Engineer: What is the target?

Analyst: A putative CRP-like, cAMP-activated global transcriptional regulator from Oscillospiraceae, possibly just one domain of it.

Engineer: And the site?

Analyst: A largely helical surface bordered by strands and loops. All structures and binding effects here come from prediction, not laboratory measurement.

Engineer: The target sequence is: MQEGMDFHFETPKNGWSDLIKGLPAKTYEKGEILYLQGQQDSYFYYLKSGKVKIFLTSEKGMEKTLTQLSPDSLFGEAAFLDGLPRMSSAKVTENAEVIPIGRAELVARFRESPNLALQMLQFLAKTVRMLSSQVDTISFLPAETRVSQQLLALPRKNGCVTCTQQDLAELTGSSRVTVSRVIRHFSEKGWIHCSYRSICILDPEALEGLL

Our 75-residue minibinder, the initial parent sequence, is: MKIKIYIYIVKRYISLLKLIKEIIELLFDKDFEKIYDKMPEDVKEVIKFWDDKGFEDDLKKAENLLEKLEKEEKK

Backbone model:
Amino acid sequence: MQEGMDFHFETPKNGWSDLIKGLPAKTYEKGEILYLQGQQDSYFYYLKSGKVKIFLTSEKGMEKTLTQLSPDSLFGEAAFLDGLPRMSSAKVTENAEVIPIGRAELVARFRESPNLALQMLQFLAKTVRMLSSQVDTISFLPAETRVSQQLLALPRKNGCVTCTQQDLAELTGSSRVTVSRVIRHFSEKGWIHCSYRSICILDPEALEGLL
Amino acid sequence: MKIKIYIYIVKRYISLLKLIKEIIELLFDKDFEKIYDKMPEDVKEVIKFWDDKGFEDDLKKAENLLEKLEKEEKK
Repeated sequence: MQEGMDFHFETPKNGWSDLIKGLPAKTYEKGEILYLQGQQDSYFYYLKSGKVKIFLTSEKGMEKTLTQLSPDSLFGEAAFLDGLPRMSSAKVTENAEVIPIGRAELVARFRESPNLALQMLQFLAKTVRMLSSQVDTISFLPAETRVSQQLLALPRKNGCVTCTQQDLAELTGSSRVTVSRVIRHFSEKGWIHCSYRSICILDPEALEGLL
Repeated sequence: MKIKIYIYIVKRYISLLKLIKEIIELLFDKDFEKIYDKMPEDVKEVIKFWDDKGFEDDLKKAENLLEKLEKEEKK
């Protein structure tokens, strides 16, 4: 059984009121940009009201929405790590009140209230568990490309290569477990057939499509 | 665009791991063990999890994946 972690974290019943206590909100109109990918600034944000979307922009200017944020959301986590460039862009999609929080203020709040820091850890832990599952899935895509490359490059006799999964692991720089999962996936798709020390390529065009 | 989304996901994961480490280090500065006993169980589980699993190993694996993805994007 495969377990997916695609749920969003629920805000604690108290929300983030202790984090934002006494901090001024700023108002933003629909369409205003909070930050752009590549900018270096140091703000963590709390969405008090309205809506914000997080997105990437292609070289041609097309926007790809990554998520929509509702009130009582925190975002902009890169700012805590010494102003690393923004990894995405944020735009107001419904008139909003947003509270920017600088790194020094965030640290001061955690020192004043260790329970607030624990609340943040709980929130981040749920997010990290979800992202860990997605990162594991992403890691298989480069391995699929590398395994496909090696299968297509190896000498074939009657459509089959003489090769073990350990041979592929060594050739691709992947673990044996990762190669086994890739090979199972290709076999389930009908693209290859595995036998003793041999892999027959049944659909070379499908493998070429991974390159 | 798919590779850019993958890069975003991995970068976010790396950033959140580093943020968790920073917050834990702030808590270890003082009477952490006294505070630990009062923590909710799901928070205790997170702290124990990262302490047991080698945070630096998880971070290194993610950074290696990011490097590979960024090289693929430039091709």

What does Lys4Arg + Glu22Arg + Leu27Phe + Asp42Ala do to its affinity?

Analyst: Nothing meaningful; predicted affinity holds steady, so the parent sequence stays. In the binder's first helix, positions 4 and 22 lose salt bridges to target Glu59 and Arg103, while Ala42, in the third, loses a hydrogen bond to target Gln122. Phe27 shifts onto target Val107, Phe110 and Arg111, perhaps compensating.

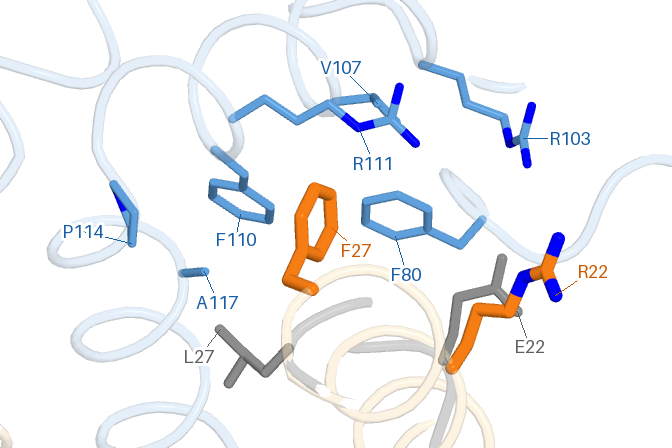
Leu27Phe and Glu22Arg near target Arg103 and Phe110, with old side chains gray, new ones orange and target residues blue. The close-ups each come from a single predicted structure, whose polar contacts are dashed; only those that persist from model to model count as bonds in the text.

Engineer: Does Met1Glu + Tyr8Arg + Ile24Val + Val43Gln make it bind better?

Analyst: No, it is predicted to bind worse. First-helix position 8 gives up target Leu66 and Ser88 for Leu84 and the Pro85 backbone. Glu1 and Gln43 lose most of their packing, Val24 keeps target Leu121, and the binder shifts. Replacing hydrophobic surface with polar groups may be the cost.

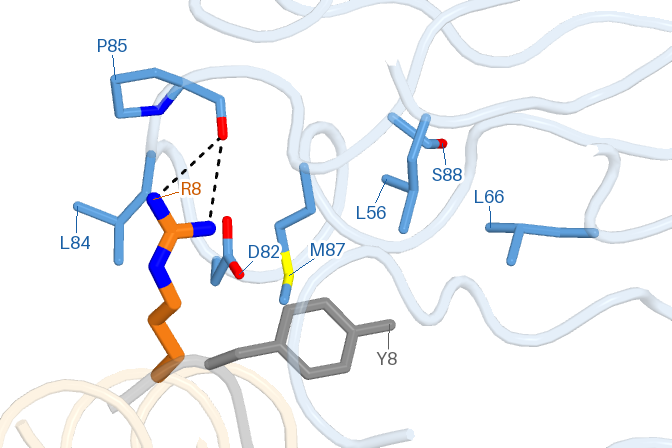
Tyr8Arg near target Leu66, Pro85 and Met87.

Engineer: Determine whether binding rises after Ser15Tyr + Leu16Lys + Leu19Gln + Leu69Gly.

Analyst: No, predicted binding falls sharply, and the binder repositions. Tyr15 gains packing and Gln19 trades packing for backbone hydrogen bonds, but Lys16 brings charge against target Leu124, Val128 and Leu131, probably an expensive place to bury it. Gly69 also lets go of target Ile138.

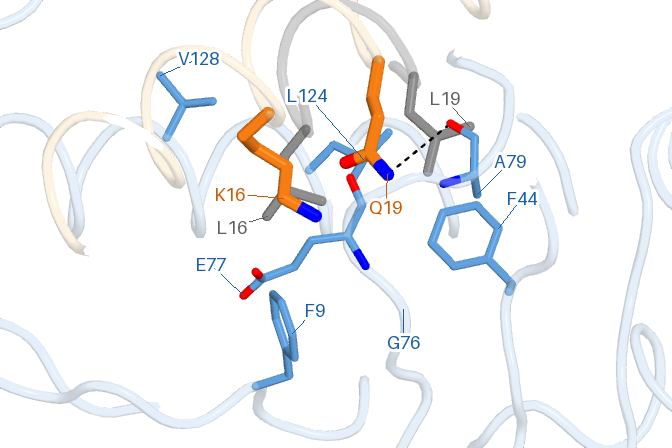
Leu19Gln and Leu16Lys near target Glu77, Ala79 and Leu124.

Engineer: Describe the change from Lys30Met + Phe32Tyr.

Analyst: Predicted affinity rises, making this the parent sequence. Lys30, late in the first helix, had no stable partner; methionine rests against target Arg111 and Pro114, plausibly helped by being uncharged. Second-helix position 32 makes no lasting contact either way, though neither edit is tested alone.

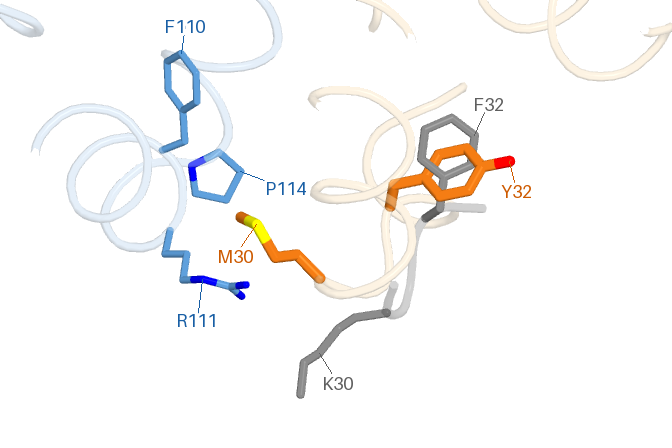
Lys30Met and Phe32Tyr near target Arg111 and Pro114.

Engineer: Could Val46Leu weaken the interaction?

Analyst: Unlikely; it is predicted to stay similar, and is not kept. Both side chains reach target Ala125 from the third helix, and the extra carbon finds no new partner.

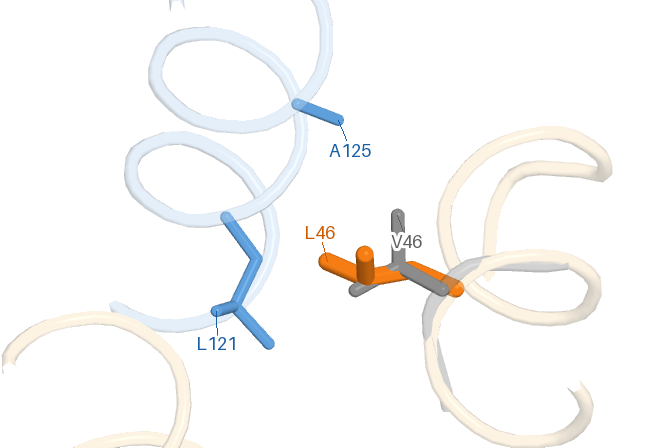
Val46Leu beside target Ala125.

Engineer: Is Tyr13Ile likely to make the binder stickier?

Analyst: No, it is predicted to be less sticky. From the first helix, tyrosine spans target Val128, Leu131, Ser132 and Val135; isoleucine reaches only Leu131. Neighboring binder residues take up some packing, but apparently cannot replace the broad ring.

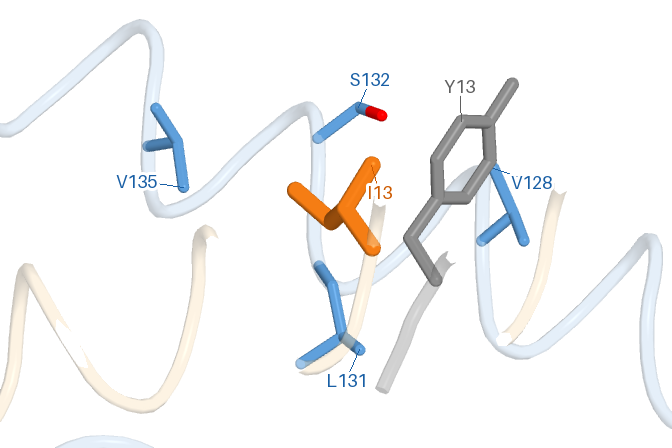
Tyr13Ile against target Val128, Leu131, Ser132 and Val135.

Engineer: What does Lys34Arg do to affinity?

Analyst: Predicted affinity hardly moves, so lysine stays. This second-helix position keeps its positive charge and engages the target with neither side chain.

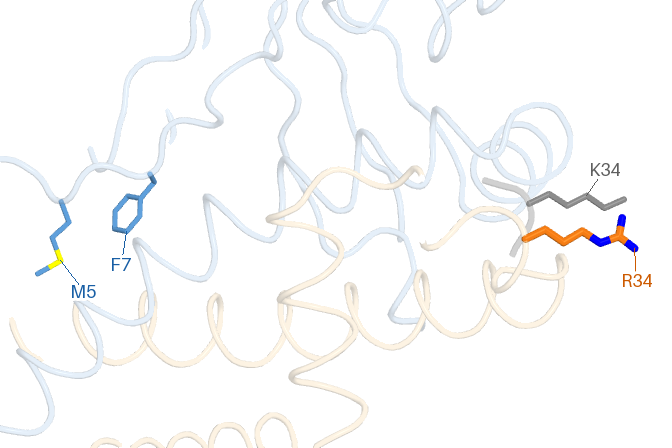
Lys34Arg near target Met5 and Phe7.

Engineer: Does Tyr8Val + Arg12Phe improve binding?

Analyst: No, modelled binding drops. Val8 keeps target Leu56 but loses Leu66, Met87 and Ser88. One helical turn along, Phe12 touches target Ala78 and Leu131 but cannot form arginine's salt bridge to Glu77. Either loss could matter.

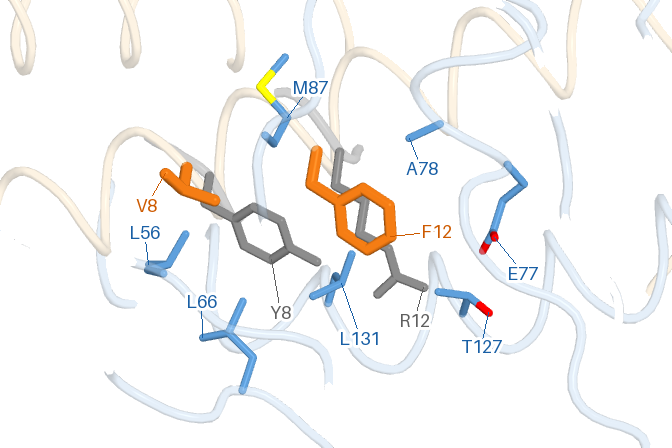
Arg12Phe and Tyr8Val near target Leu56, Glu77 and Met87.

Engineer: Determine whether binding rises after Leu16Val.

Analyst: No, it stays flat in the prediction, and the parent sequence stands. Valine, midway along the first helix, exchanges target Glu77 for Leu124 while retaining Thr127, Val128 and Leu131. A smaller side chain seems sufficient.

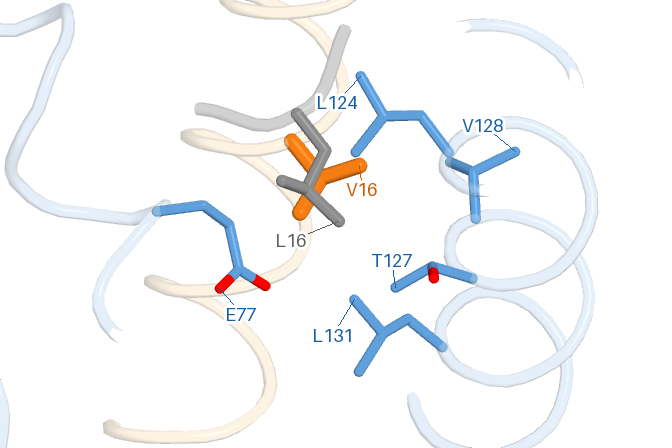
Leu16Val against target Leu124, Thr127 and Val128.

Engineer: Describe the effect of Leu19Ile.

Analyst: Predicted affinity holds steady, so leucine remains. This first-helix position keeps target Phe80 and swaps Leu124 for Glu77 and Leu81, apparently an even trade between similar hydrophobic side chains.

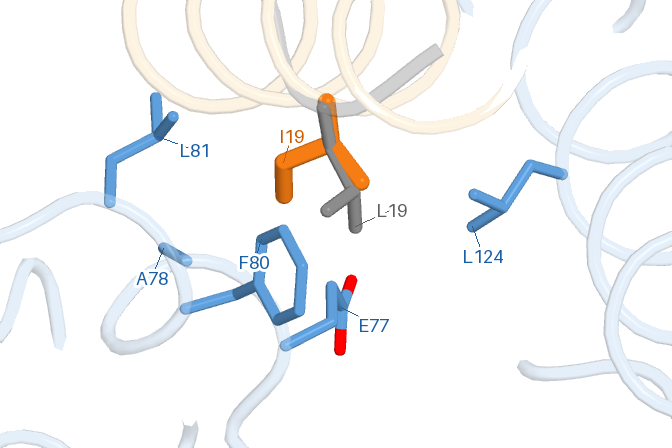
Leu19Ile near target Phe80, Leu81 and Leu124.

Engineer: Could Ile5Val + Leu16Thr + Ile20Val + Lys38Glu weaken the interaction?

Analyst: Unlikely; it is predicted to strengthen it, and this design becomes the parent sequence. Val5 keeps target Leu66 and trades Lys64 for Phe7 and Leu56. Thr16 retains only target Thr127, Val20 loses Val128, and Glu38 leaves Phe7. Smaller side chains may seat the first helix better, but the contacts do not clearly explain the gain.

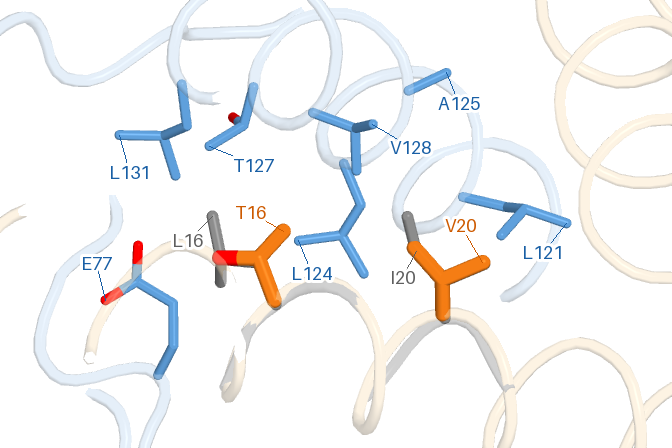
Leu16Thr and Ile20Val near target Leu121, Leu124 and Thr127.

Engineer: Is Ile35His likely to make it stickier?

Analyst: Yes, it is predicted to be stickier, and the edit joins the parent sequence. Isoleucine in the second helix only grazes target Leu118. Histidine meets target Phe7, as binder Tyr32 and Glu38 now do, suggesting that its ring helps gather a cluster around that aromatic side chain.

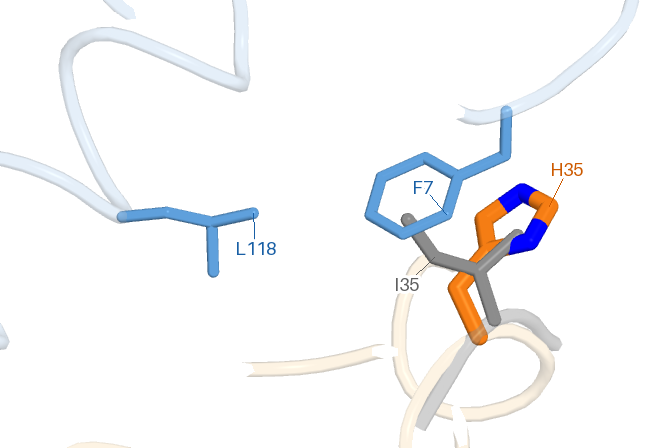
Ile35His near target Phe7 and Leu118.

Engineer: What does Lys4Asp + Tyr6Gln do to affinity?

Analyst: Little, by prediction, so neither is adopted. Early in the first helix, Asp4 leaves target Ser58 for Leu56 and a salt bridge with Lys64, while Gln6 still touches Ile138. Binder Met1 swaps its old contacts for target Ile138, so gains and losses may cancel.

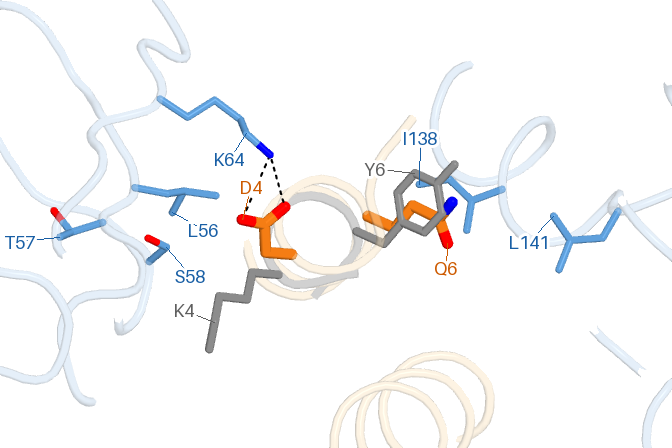
Lys4Asp and Tyr6Gln near target Lys64 and Ile138.

Engineer: Does Val20Tyr make it bind better?

Analyst: No, it is predicted to bind far worse. Both residues touch target Leu124, but with tyrosine, binder Leu27 and Met39 lose target Leu118, and binder Glu38 loses target Phe7. The ring is probably too bulky for a spot that accepts valine or isoleucine.

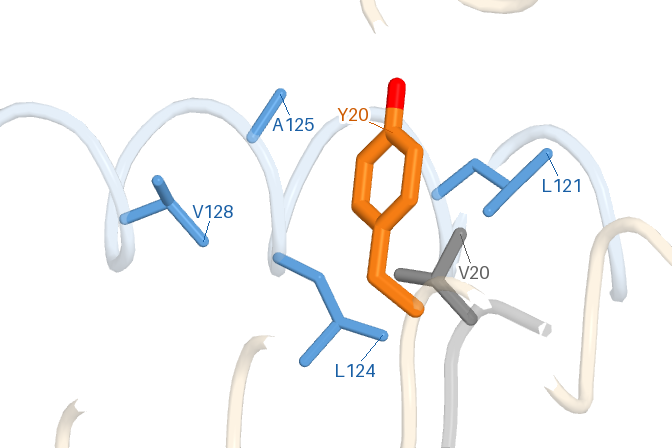
Val20Tyr among target Leu121, Leu124, Ala125 and Val128.

Engineer: Determine whether binding rises after Arg12Asn + Glu38Pro + Asp42Glu + Val46Pro.

Analyst: No, computed binding falls steeply. Asn12 loses target Met87, while Glu42 and Pro46 only brush Gln122 and Ala125. Binder positions 32, 35 and 38 all release target Phe7. Proline lacks the backbone hydrogen that helices need, so the second and third helices may distort.

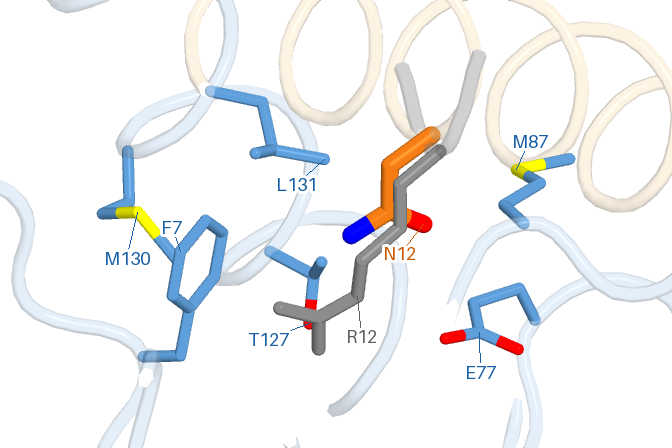
Arg12Asn near target Met87 and Leu131.

Engineer: Describe the change from Ile9Leu + Thr16Trp + Leu26Met + Asp29Glu.

Analyst: Predicted affinity falls a long way. Trp16 extends beyond target Leu124 and Thr127 to Glu77, Phe123, Val128 and Leu131, but that may reflect crowding rather than fit. Leu9 loses target Gln134 and Met26 loses Val107, so blame is uncertain. Glu29 preserves a salt bridge with target Arg111.

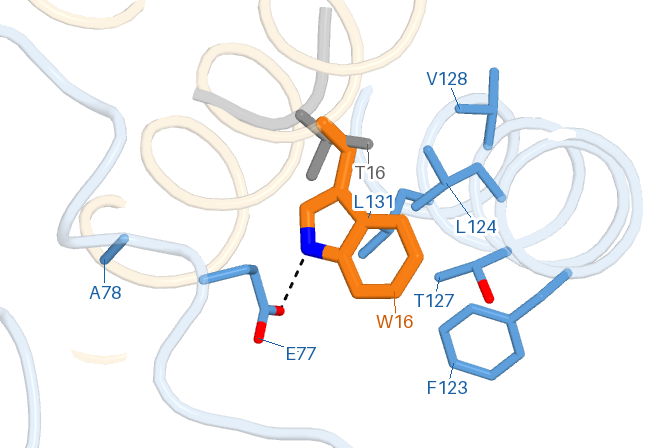
Thr16Trp among target Glu77, Phe123, Leu124 and Leu131.

Engineer: Could Asp29Glu alone weaken the interaction?

Analyst: Unlikely; it is predicted to stay similar, and aspartate stays. Either acid pairs with target Arg111 from late in the first helix, so the preceding drop probably comes from the other edits.

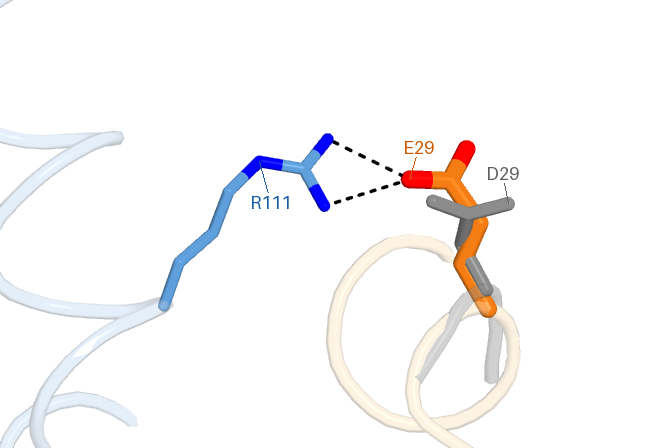
Asp29Glu beside target Arg111.

Engineer: Which design is best overall?

Analyst: The one carrying Ile5Val + Leu16Thr + Ile20Val + Lys30Met + Phe32Tyr + Ile35His + Lys38Glu. It is predicted to bind far better than the start, with a confidently modelled interface.

Its sequence is: MKIKVYIYIVKRYISTLKLVKEIIELLFDMDYEKHYDEMPEDVKEVIKFWDDKGFEDDLKKAENLLEKLEKEEKK

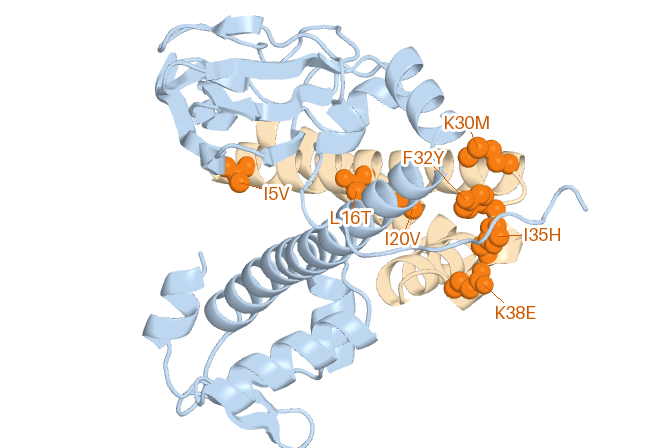
The final complex, target pale blue and binder pale orange, with changed side chains as orange spheres.

Engineer: What does this target want from a binder?

Analyst: The predictions favor a long helix laying hydrophobic side chains, including binder Leu19, Ile23, Leu26 and Leu27, along the target's helical surface. They favor tyrosine at binder position 13, modest side chains at 16 and 20, and histidine at 35 against target Phe7. Less certainly, since these change only in combination, they favor Tyr8 and Arg12 by target Met87, and Met30 by target Pro114. Either acid serves at binder position 29.

They argue against shrinking Tyr13 or placing a large ring at 20. Combined edits also caution against tryptophan or lysine at 16, and proline in the second and third helices.